Student: What is the target, and where does the binder sit?

Tutor: It is a bacterial protein containing an ABC-type transport auxiliary lipoprotein domain. The site consists mostly of beta strands, against which lies a helical minibinder of 77 residues. All structures and binding changes here are computational predictions, not observations.

Student: Here is the target sequence: MKPLWKYAVALLTIASILHLTGCASPSQPTRFYRLNAAVDLPATAETAQVRLPEVGLGPVHLSSYLDRPQIVNRTGYYRLQLNEFDQWAGTLQENIIQVLVDYLSASLGENRVVAYPWHGSLKPDYDITIYFSRFDAVDGLQVILQARWMLLDRAKGKVLDTRQVTISEPIEGAESEAIVAAGSRALEKLSRQLEALLRKQL

And the starting binder, our current lead: DDDDEAALEVILALLKRAGASEGVIEASESMYRNHGPEIFLSWIRAVRDSGEDDEDARVFASLDLDEVIRELERARQ

Structure prediction before any mutation:
């Protein structure tokens, strides 16, 4: 009768070891992403040809579903999917502002565009306010950017122009980096439209 | 100012009755708070006059502007 006890203990020991291997899952590291505009803007900012007044950029507002650290993916009309392991470095709002400021400063001249918030008496005479209603990947195929901007003459207390913009950029790849690249191209297109607006209206 | 807050609450309710989405409500509140009632009203007019056929333009086209103006004037008294 001694052998049966030894085999029972051995079976329990083996079963315990087999269960331990199923519990150890490696944690995936979180990846952080920044939006970037295309960097091949001409070094010859055209400040010498056109002298624009100082323009404020902001505030920039996001729809509440975008105000989060995770990159948002839309899967079907009613469903959003968040990836806990693919997040914005900083906030999406800060990323958007930085891309727009960098592009507009490079294209229109340094010190022509000042980001919100403004300090003290340094309020620009003109500003752009932007509301983003969409900025998400759709079914892994494209990024859709939908926003409305307003160009304001602060001295006159008057909106000079406003427009809703919808921009779509294809996602070229399966990783979140491809989503961020598509979002960056969408923001670059928005930046070009804002540049054209400012050159036309001011 | 408490009068400015009361006027904003009424205006947001008018927008909600006009069918404004949560996003339009948030944008409208932000416009009012950052720029004040005169610029906010100028924005509504600019969207209505834009000729765009989008959800925002349709919402602002359905607003009773005279009611909005009356609420803003009441808040200033």
């Amino acid at each position: 009768m001694k052998p049966l006890w030894k085999y029972a203990v051995a079976l329990l020991t083996i079963a315990s070891i087999l269960h331990l291997t199923g519990c150890a899952s490696p944690s995936q590291p979180t990846r952080f992403y920044r939006l970037n505009a295309a960097v091949d803007l001409p070094a010859t900012a055209e400040t010498a040809q056109v002298r624009l007044p100082e323009v404020g950029l902001g505030p920039v507002h996001l729809s509440s579903y975008l105000d989060r650290p995770q990159i948002v993916n839309r899967t079907g009309y009613y469903r959003l999917q968040l990836n806990e392991f693919d997040q914005w470095a900083g906030t999406l709002q800060e990323n958007i502002i930085q891309v727009l400021v960098d592009y507009l400063s490079a294209s229109l001249g340094e010190n022509r565009v000042v980001a919100y918030p403004w300090h003290g008496s340094l309020k620009p005479d003109y500003d752009i306010t932007i509301y983003f209603s969409r900025f998400d990947a759709v079914d892994g195929l494209q990024v859709i950017l939908q926003a409305r901007w307003m160009l304001l003459d602060r001295a006159k207390g008057k909106v000079l122009d406003t427009r809703q913009v919808t921009i779509s950029e294809p996602i070229e790849g399966a990783e979140s980096e491809a989503i961020v690249a598509a979002g960056s191209r969408a923001l670059e297109k928005l930046s070009r439209q804002l540049e054209a607006l400012l050159r036309k209206q001011l | 100012d408490d009068d400015d807050e009361a006027a904003l609450e009424v205006i947001l309710a008018l927008l909600k009755r006009a069918g404004a989405s949560e996003g339009v409500i948030e944008a409208s509140e932000s416009m009012y708070r950052n720029h004040g009632p005169e610029i906010f009203l100028s924005w509504i007019r600019a969207v209505r006059d834009s000729g765009e056929d989008d959800e925002d333009a349709r919402v602002f086209a359905s607003l009773d502007l005279d009611e909005v103006i009356r609420e803003l004037e009441r808040a200033r008294q």

The first trial changes binder isoleucine 39 to threonine and serine 42 to arginine. What happens?

Tutor: It comes out far behind in the prediction, with no reliable placement. Ile39 rested against target Leu152 and Gly157, while Ser42 hydrogen-bonded to the backbone of target Val159. Polar threonine may suit that greasy patch poorly, or arginine may crowd its neighbours.

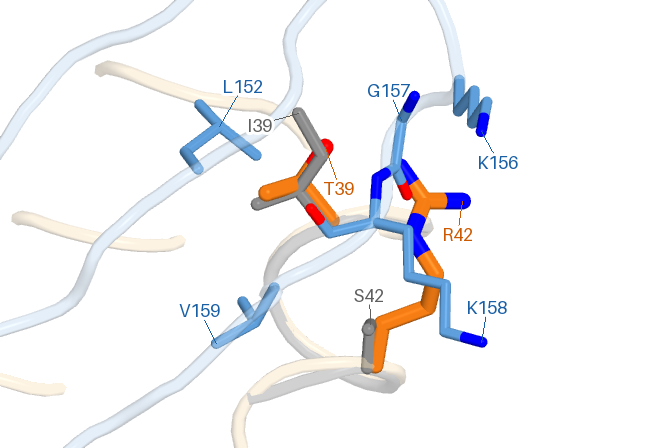
Isoleucine 39 to threonine and serine 42 to arginine on the earlier pose, with old side chains gray, new ones orange, and target residues, including Leu152 and Val159, blue. The close-ups each come from a single predicted structure, whose polar contacts are dashed; the text goes by what most predictions agree on, which may be fewer bonds.

Student: What about alanine 46 to serine with aspartate 56 to asparagine?

Tutor: The predicted effect is strongly negative, and the binder's position becomes uncertain. Ala46 touched target Val159, and Asp56 formed a salt bridge with target Arg148. Serine adds polarity at a nonpolar contact and asparagine removes a charge; either could matter.

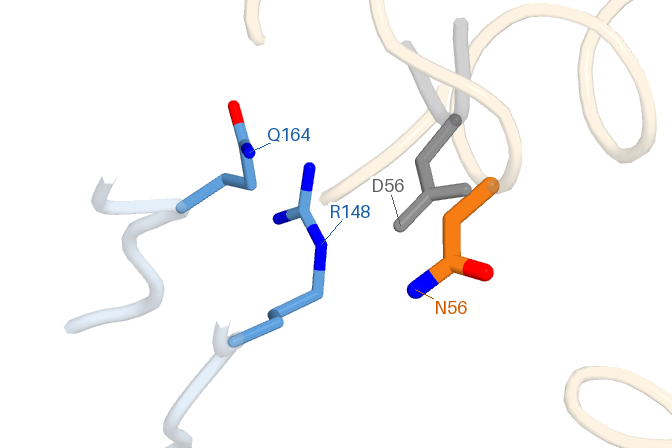
Aspartate 56 to asparagine, with target Arg148 and Gln164.

Student: And alanine 27 to tyrosine with isoleucine 39 to lysine?

Tutor: This is predicted to diminish binding greatly, leaving no trustworthy arrangement. Ala27 lay against target Tyr131, where tyrosine would need more room. Lysine would bring a charge beside target Leu152, plausibly a poor exchange for isoleucine's hydrocarbon.

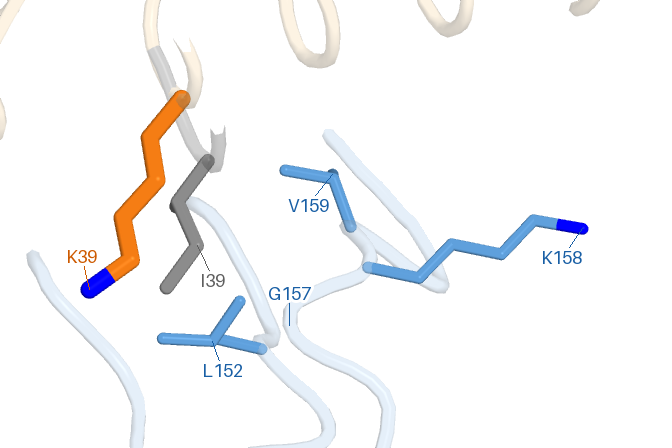
Isoleucine 39 to lysine, with target Leu152 and Gly157.

Student: Glutamate 22 to threonine and histidine 35 to isoleucine?

Tutor: The modelled interaction gets weaker. Either residue at 22 only grazes target Ser64. His35 hydrogen-bonded to target Thr129 and touched Leu152, whereas Ile35, whose side chain cannot hydrogen-bond, meets target Met150. Binder Ser42 also loses its bond to the target backbone, and a new one from binder Trp43 to target Thr162 apparently fails to compensate.

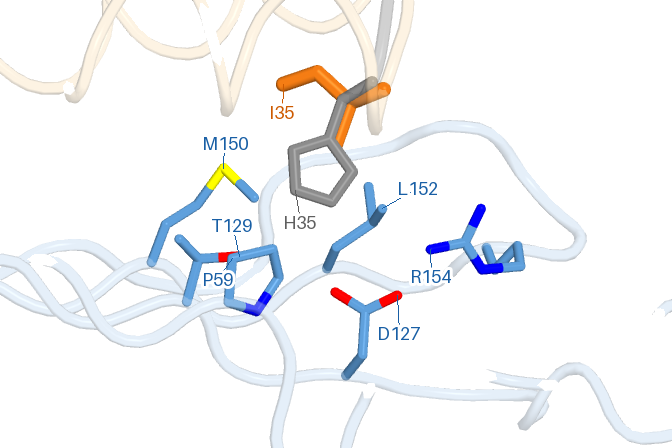
Histidine 35 to isoleucine, with target Thr129, Met150 and Leu152.

Student: How does isoleucine 39 to tyrosine fare with glutamate 52 to methionine?

Tutor: It falls far behind in the prediction and cannot be placed with confidence. Methionine cannot keep the salt bridge from Glu52, in a binder loop, to target Arg148. Tyrosine may also be too bulky beside target Leu152 and Gly157.

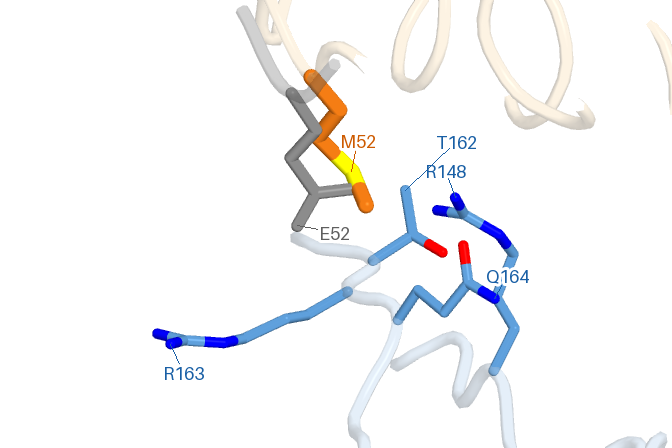
Glutamate 52 to methionine on the earlier pose, with target Arg148 and Arg163.

Student: Tryptophan 43 to threonine and valine 47 to leucine?

Tutor: Predicted binding is much diminished, with no dependable complex. Trp43 covered target Arg148, Met150 and Thr162, and Val47, one helical turn along, also met Arg148 and Thr162. Losing the broad ring could leave a gap that leucine cannot fill.

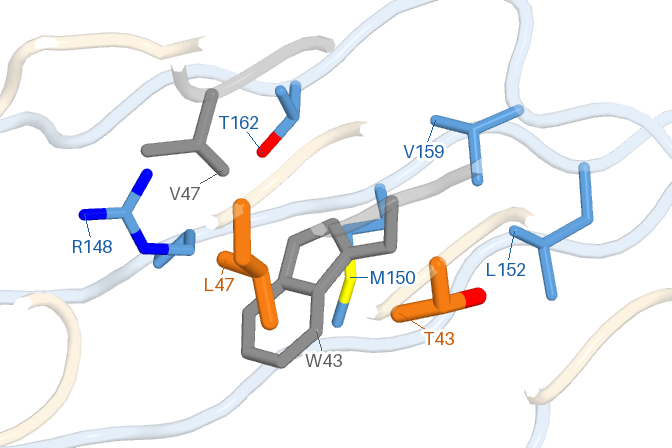
Tryptophan 43 to threonine and valine 47 to leucine, with target Arg148, Met150 and Thr162.

Student: What of histidine 35 to tyrosine with isoleucine 39 to valine?

Tutor: This comes out far ahead in the prediction and becomes the current lead. Tyr35 keeps histidine's contacts with target Thr129 and Leu152 and adds a hydrogen bond to target Asp127, probably through its longer reach. Val39 preserves isoleucine's packing. Binder Glu52 and Asp54 lose some contacts in this model, and neither mutation can be credited alone.

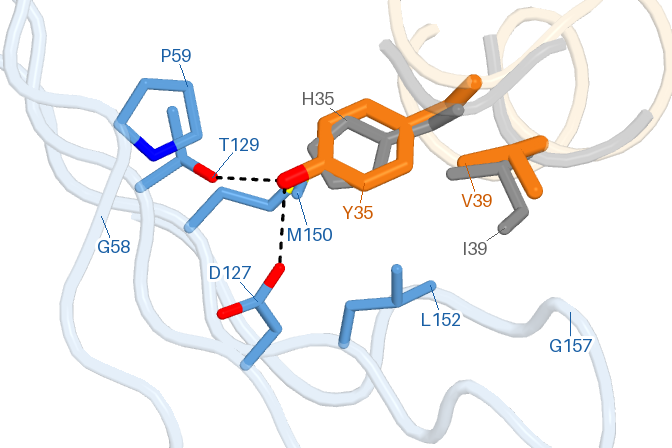
Histidine 35 to tyrosine and isoleucine 39 to valine, with target Asp127, Thr129 and Leu152.

Student: Leucine 12 to arginine and aspartate 56 to phenylalanine?

Tutor: The modelled interaction gets stronger, so both join the current lead. Position 12 has no persistent target contact either way. Phe56 gives up a salt bridge but lies against target Arg148 and Tyr131, both reasonable partners for an aromatic ring. Binder Ala27, Asn34 and Tyr35 gain contacts with target His61, Tyr116 and Trp118, respectively.

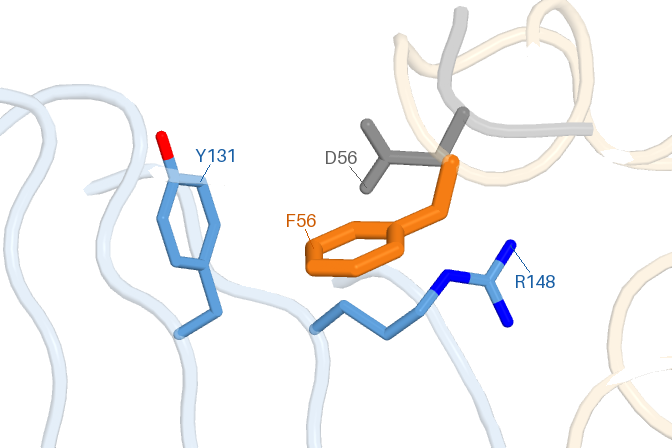
Aspartate 56 to phenylalanine, with the old binder overlaid on the new pose beside target Tyr131 and Arg148.

Student: And valine 47 to lysine with serine 50 to aspartate?

Tutor: The predicted effect is sharply negative, and no convincing placement emerges. Val47 touched target Arg148, and Ser50 hydrogen-bonded to it. Lysine may repel that arginine; aspartate could in principle attract it, but does not rescue the pair.

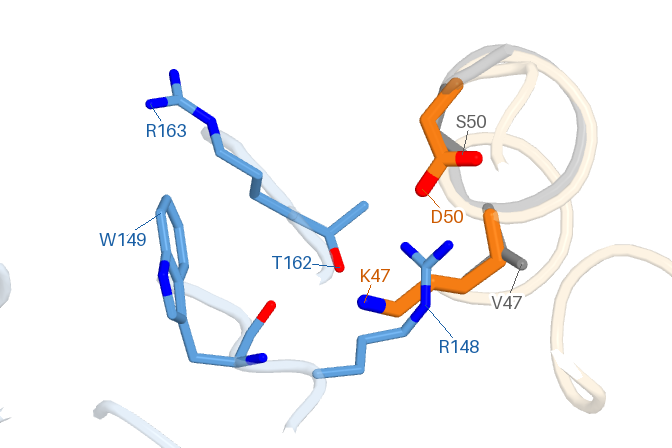
Valine 47 to lysine and serine 50 to aspartate on the earlier pose, with target Arg148 and Thr162.

Student: Glutamate 52 to histidine and phenylalanine 56 to tyrosine?

Tutor: The modelled interaction gets much weaker. In the current lead, Glu52 again forms a salt bridge with target Arg148, and it bonds to the backbone of target Gln164. His52 only touches target Arg163, while Tyr56 loses target Tyr131. Binder hydrogen bonds to target His61 and Tyr116 vanish too, suggesting a wider disturbance.

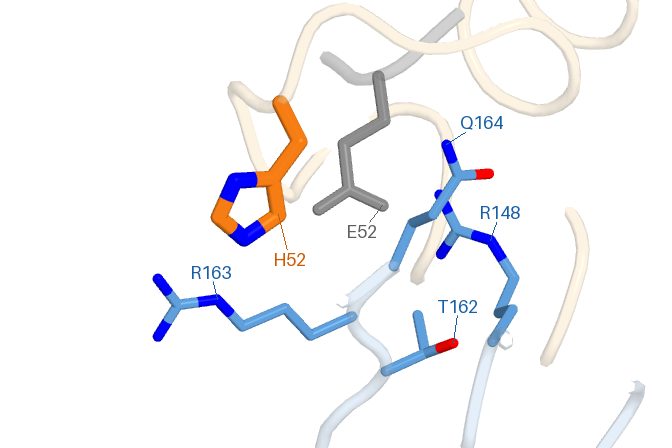
Glutamate 52 to histidine, with target Arg148, Arg163 and Gln164.

Student: How about alanine 27 to glutamine with aspartate 54 to proline?

Tutor: That lands far behind in the prediction. Gln27 keeps target Tyr131 but loses His61. Pro54 forfeits a salt bridge to target Arg148 and may reshape the loop. Binder Asp53 takes up such a bridge, but binder Asn34, Tyr35 and Ser50 all lose contacts.

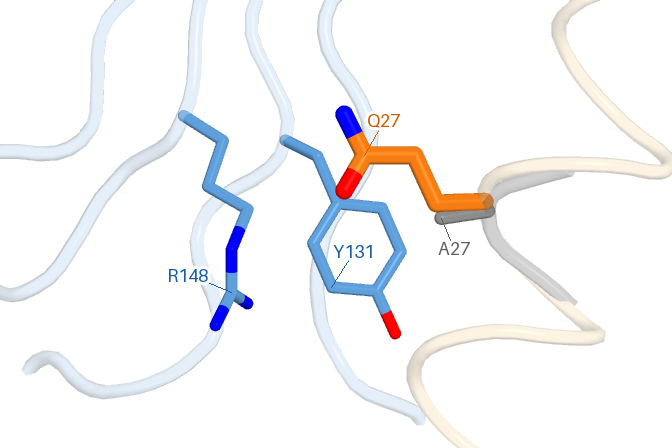
Alanine 27 to glutamine, with the old binder overlaid on the new pose beside target Tyr131 and Arg148.

Student: Alanine 27 to isoleucine and tyrosine 35 to glycine?

Tutor: Predicted binding is about unchanged, so the current lead stays. Glycine abandons tyrosine's contacts, and binder Glu52 loses its salt bridge. However, Ile27 adds packing against target Thr129, and binder Asn34 swaps its hydrogen bond with target Tyr116 for bonds to Asp127 and Arg154. Gains and losses may cancel.

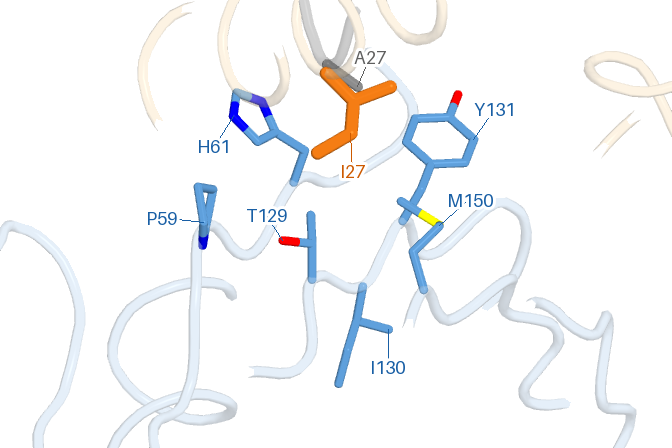
Alanine 27 to isoleucine, with target His61, Thr129 and Tyr131.

Student: Valine 39 to tyrosine and glutamate 52 to alanine?

Tutor: These are predicted to diminish binding severely, leaving the docking uncertain. As before, a large ring replaces a compact side chain beside target Leu152 while an acidic partner of target Arg148 disappears, so the two possible causes remain entangled.

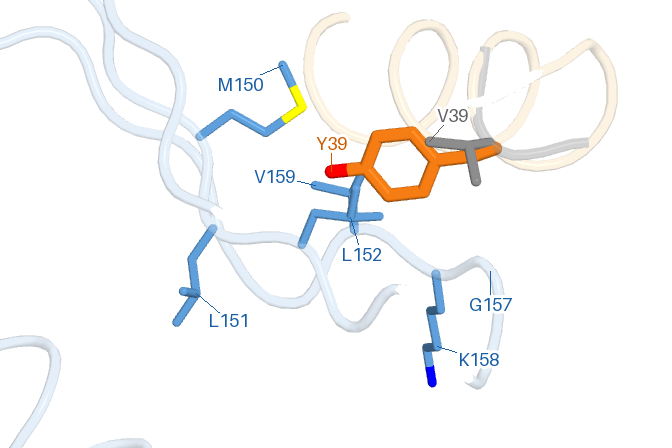
Valine 39 to tyrosine on the earlier pose, with target Leu152 and Gly157.

Student: What about glycine 23 to tryptophan with aspartate 53 to tyrosine?

Tutor: The predicted effect is roughly neutral, and neither is kept. Gly23 hardly reached the target, whereas Trp23 spreads over target Leu62, Ser63, Tyr131, Phe132 and Ser133. Position 53 loses only a glancing touch with target Gln164. The contacts do not explain why the extra packing brings no gain.

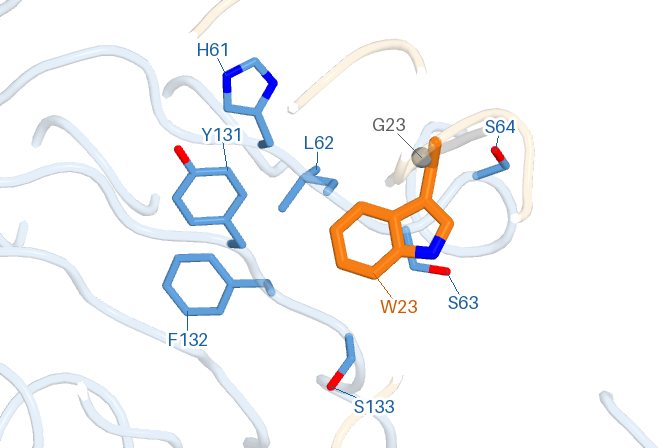
Glycine 23 to tryptophan, with target Leu62, Ser63, Tyr131 and Phe132.

Student: Tyrosine 35 to phenylalanine and phenylalanine 56 to tyrosine?

Tutor: The pair comes out far behind in the prediction, without a credible bound arrangement. Phe35 lacks the hydroxyl for bonding to target Asp127, while Tyr56 adds one where phenylalanine met target Tyr131 and Arg148. Since glycine at 35 was tolerated in another pairing, Tyr56 is a plausible culprit, though never tested alone.

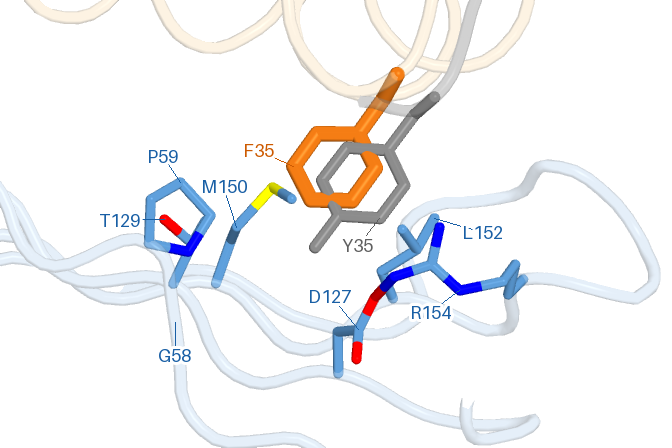
Tyrosine 35 to phenylalanine, with target Asp127, Thr129 and Leu152.

Student: And alanine 27 to phenylalanine with serine 42 to glutamine?

Tutor: This is predicted to boost binding, and both enter the current lead. Phe27 keeps target His61 and Tyr131 and also reaches Thr129 and Ile130. The longer Gln42 retains serine's hydrogen bond to the target backbone at Val159 and adds one at Gly157. Together these seem to outweigh losses such as binder Ser50's bond to target Arg148.

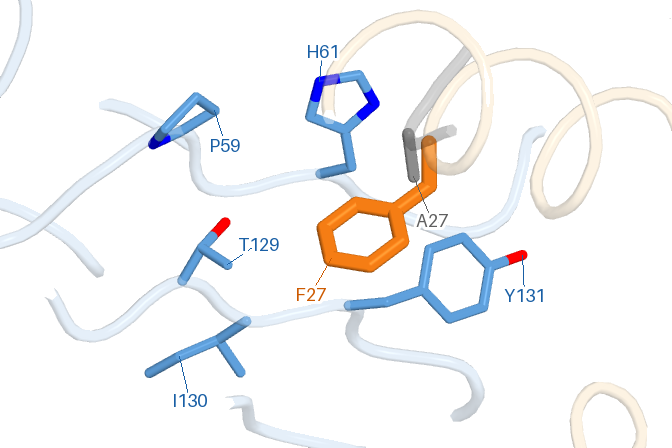
Alanine 27 to phenylalanine, with target His61, Thr129, Ile130 and Tyr131.

Student: Which design is best overall?

Tutor: That one, far ahead of the start in the prediction and with a confidently modelled interface. It carries Arg12, Phe27, Tyr35, Val39, Gln42 and Phe56: DDDDEAALEVIRALLKRAGASEGVIEFSESMYRNYGPEVFLQWIRAVRDSGEDDEFARVFASLDLDEVIRELERARQ

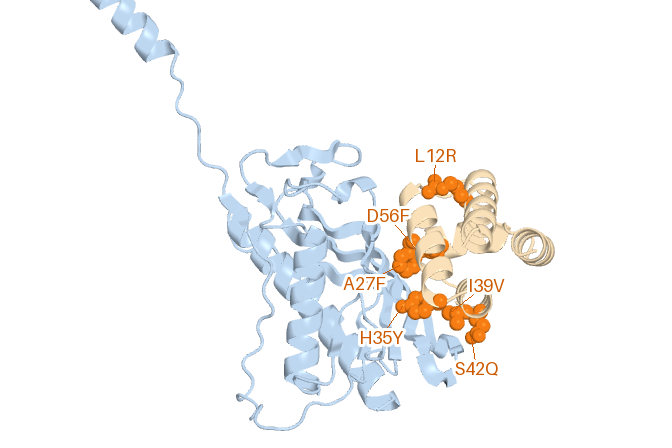
The final complex, with the target pale blue, the binder pale orange, and side chains that differ from the start as orange spheres.

Student: So what does this target want from a binder?

Tutor: The predictions favor nonpolar and aromatic cover across its strands: binder Phe27 and Phe56 against target Tyr131, binder Met31 and Trp43 against target Met150, and compact binder Val39 beside target Leu152. They also favor hydrogen bonds from binder Ser30, Asn34 and Tyr35 to target His61, Tyr116 and Asp127, respectively, and from binder Gln42 to the target backbone. Around target Arg148, they favor keeping the binder's acidic Glu52 and Asp54 and nonpolar Val47.

They disfavor designs with polar, charged or bulky residues at binder position 39, lysine at 47, tyrosine at 56, or the loss of Trp43 or those loop acids. Because mutations always came in pairs, each single-position preference remains an inference.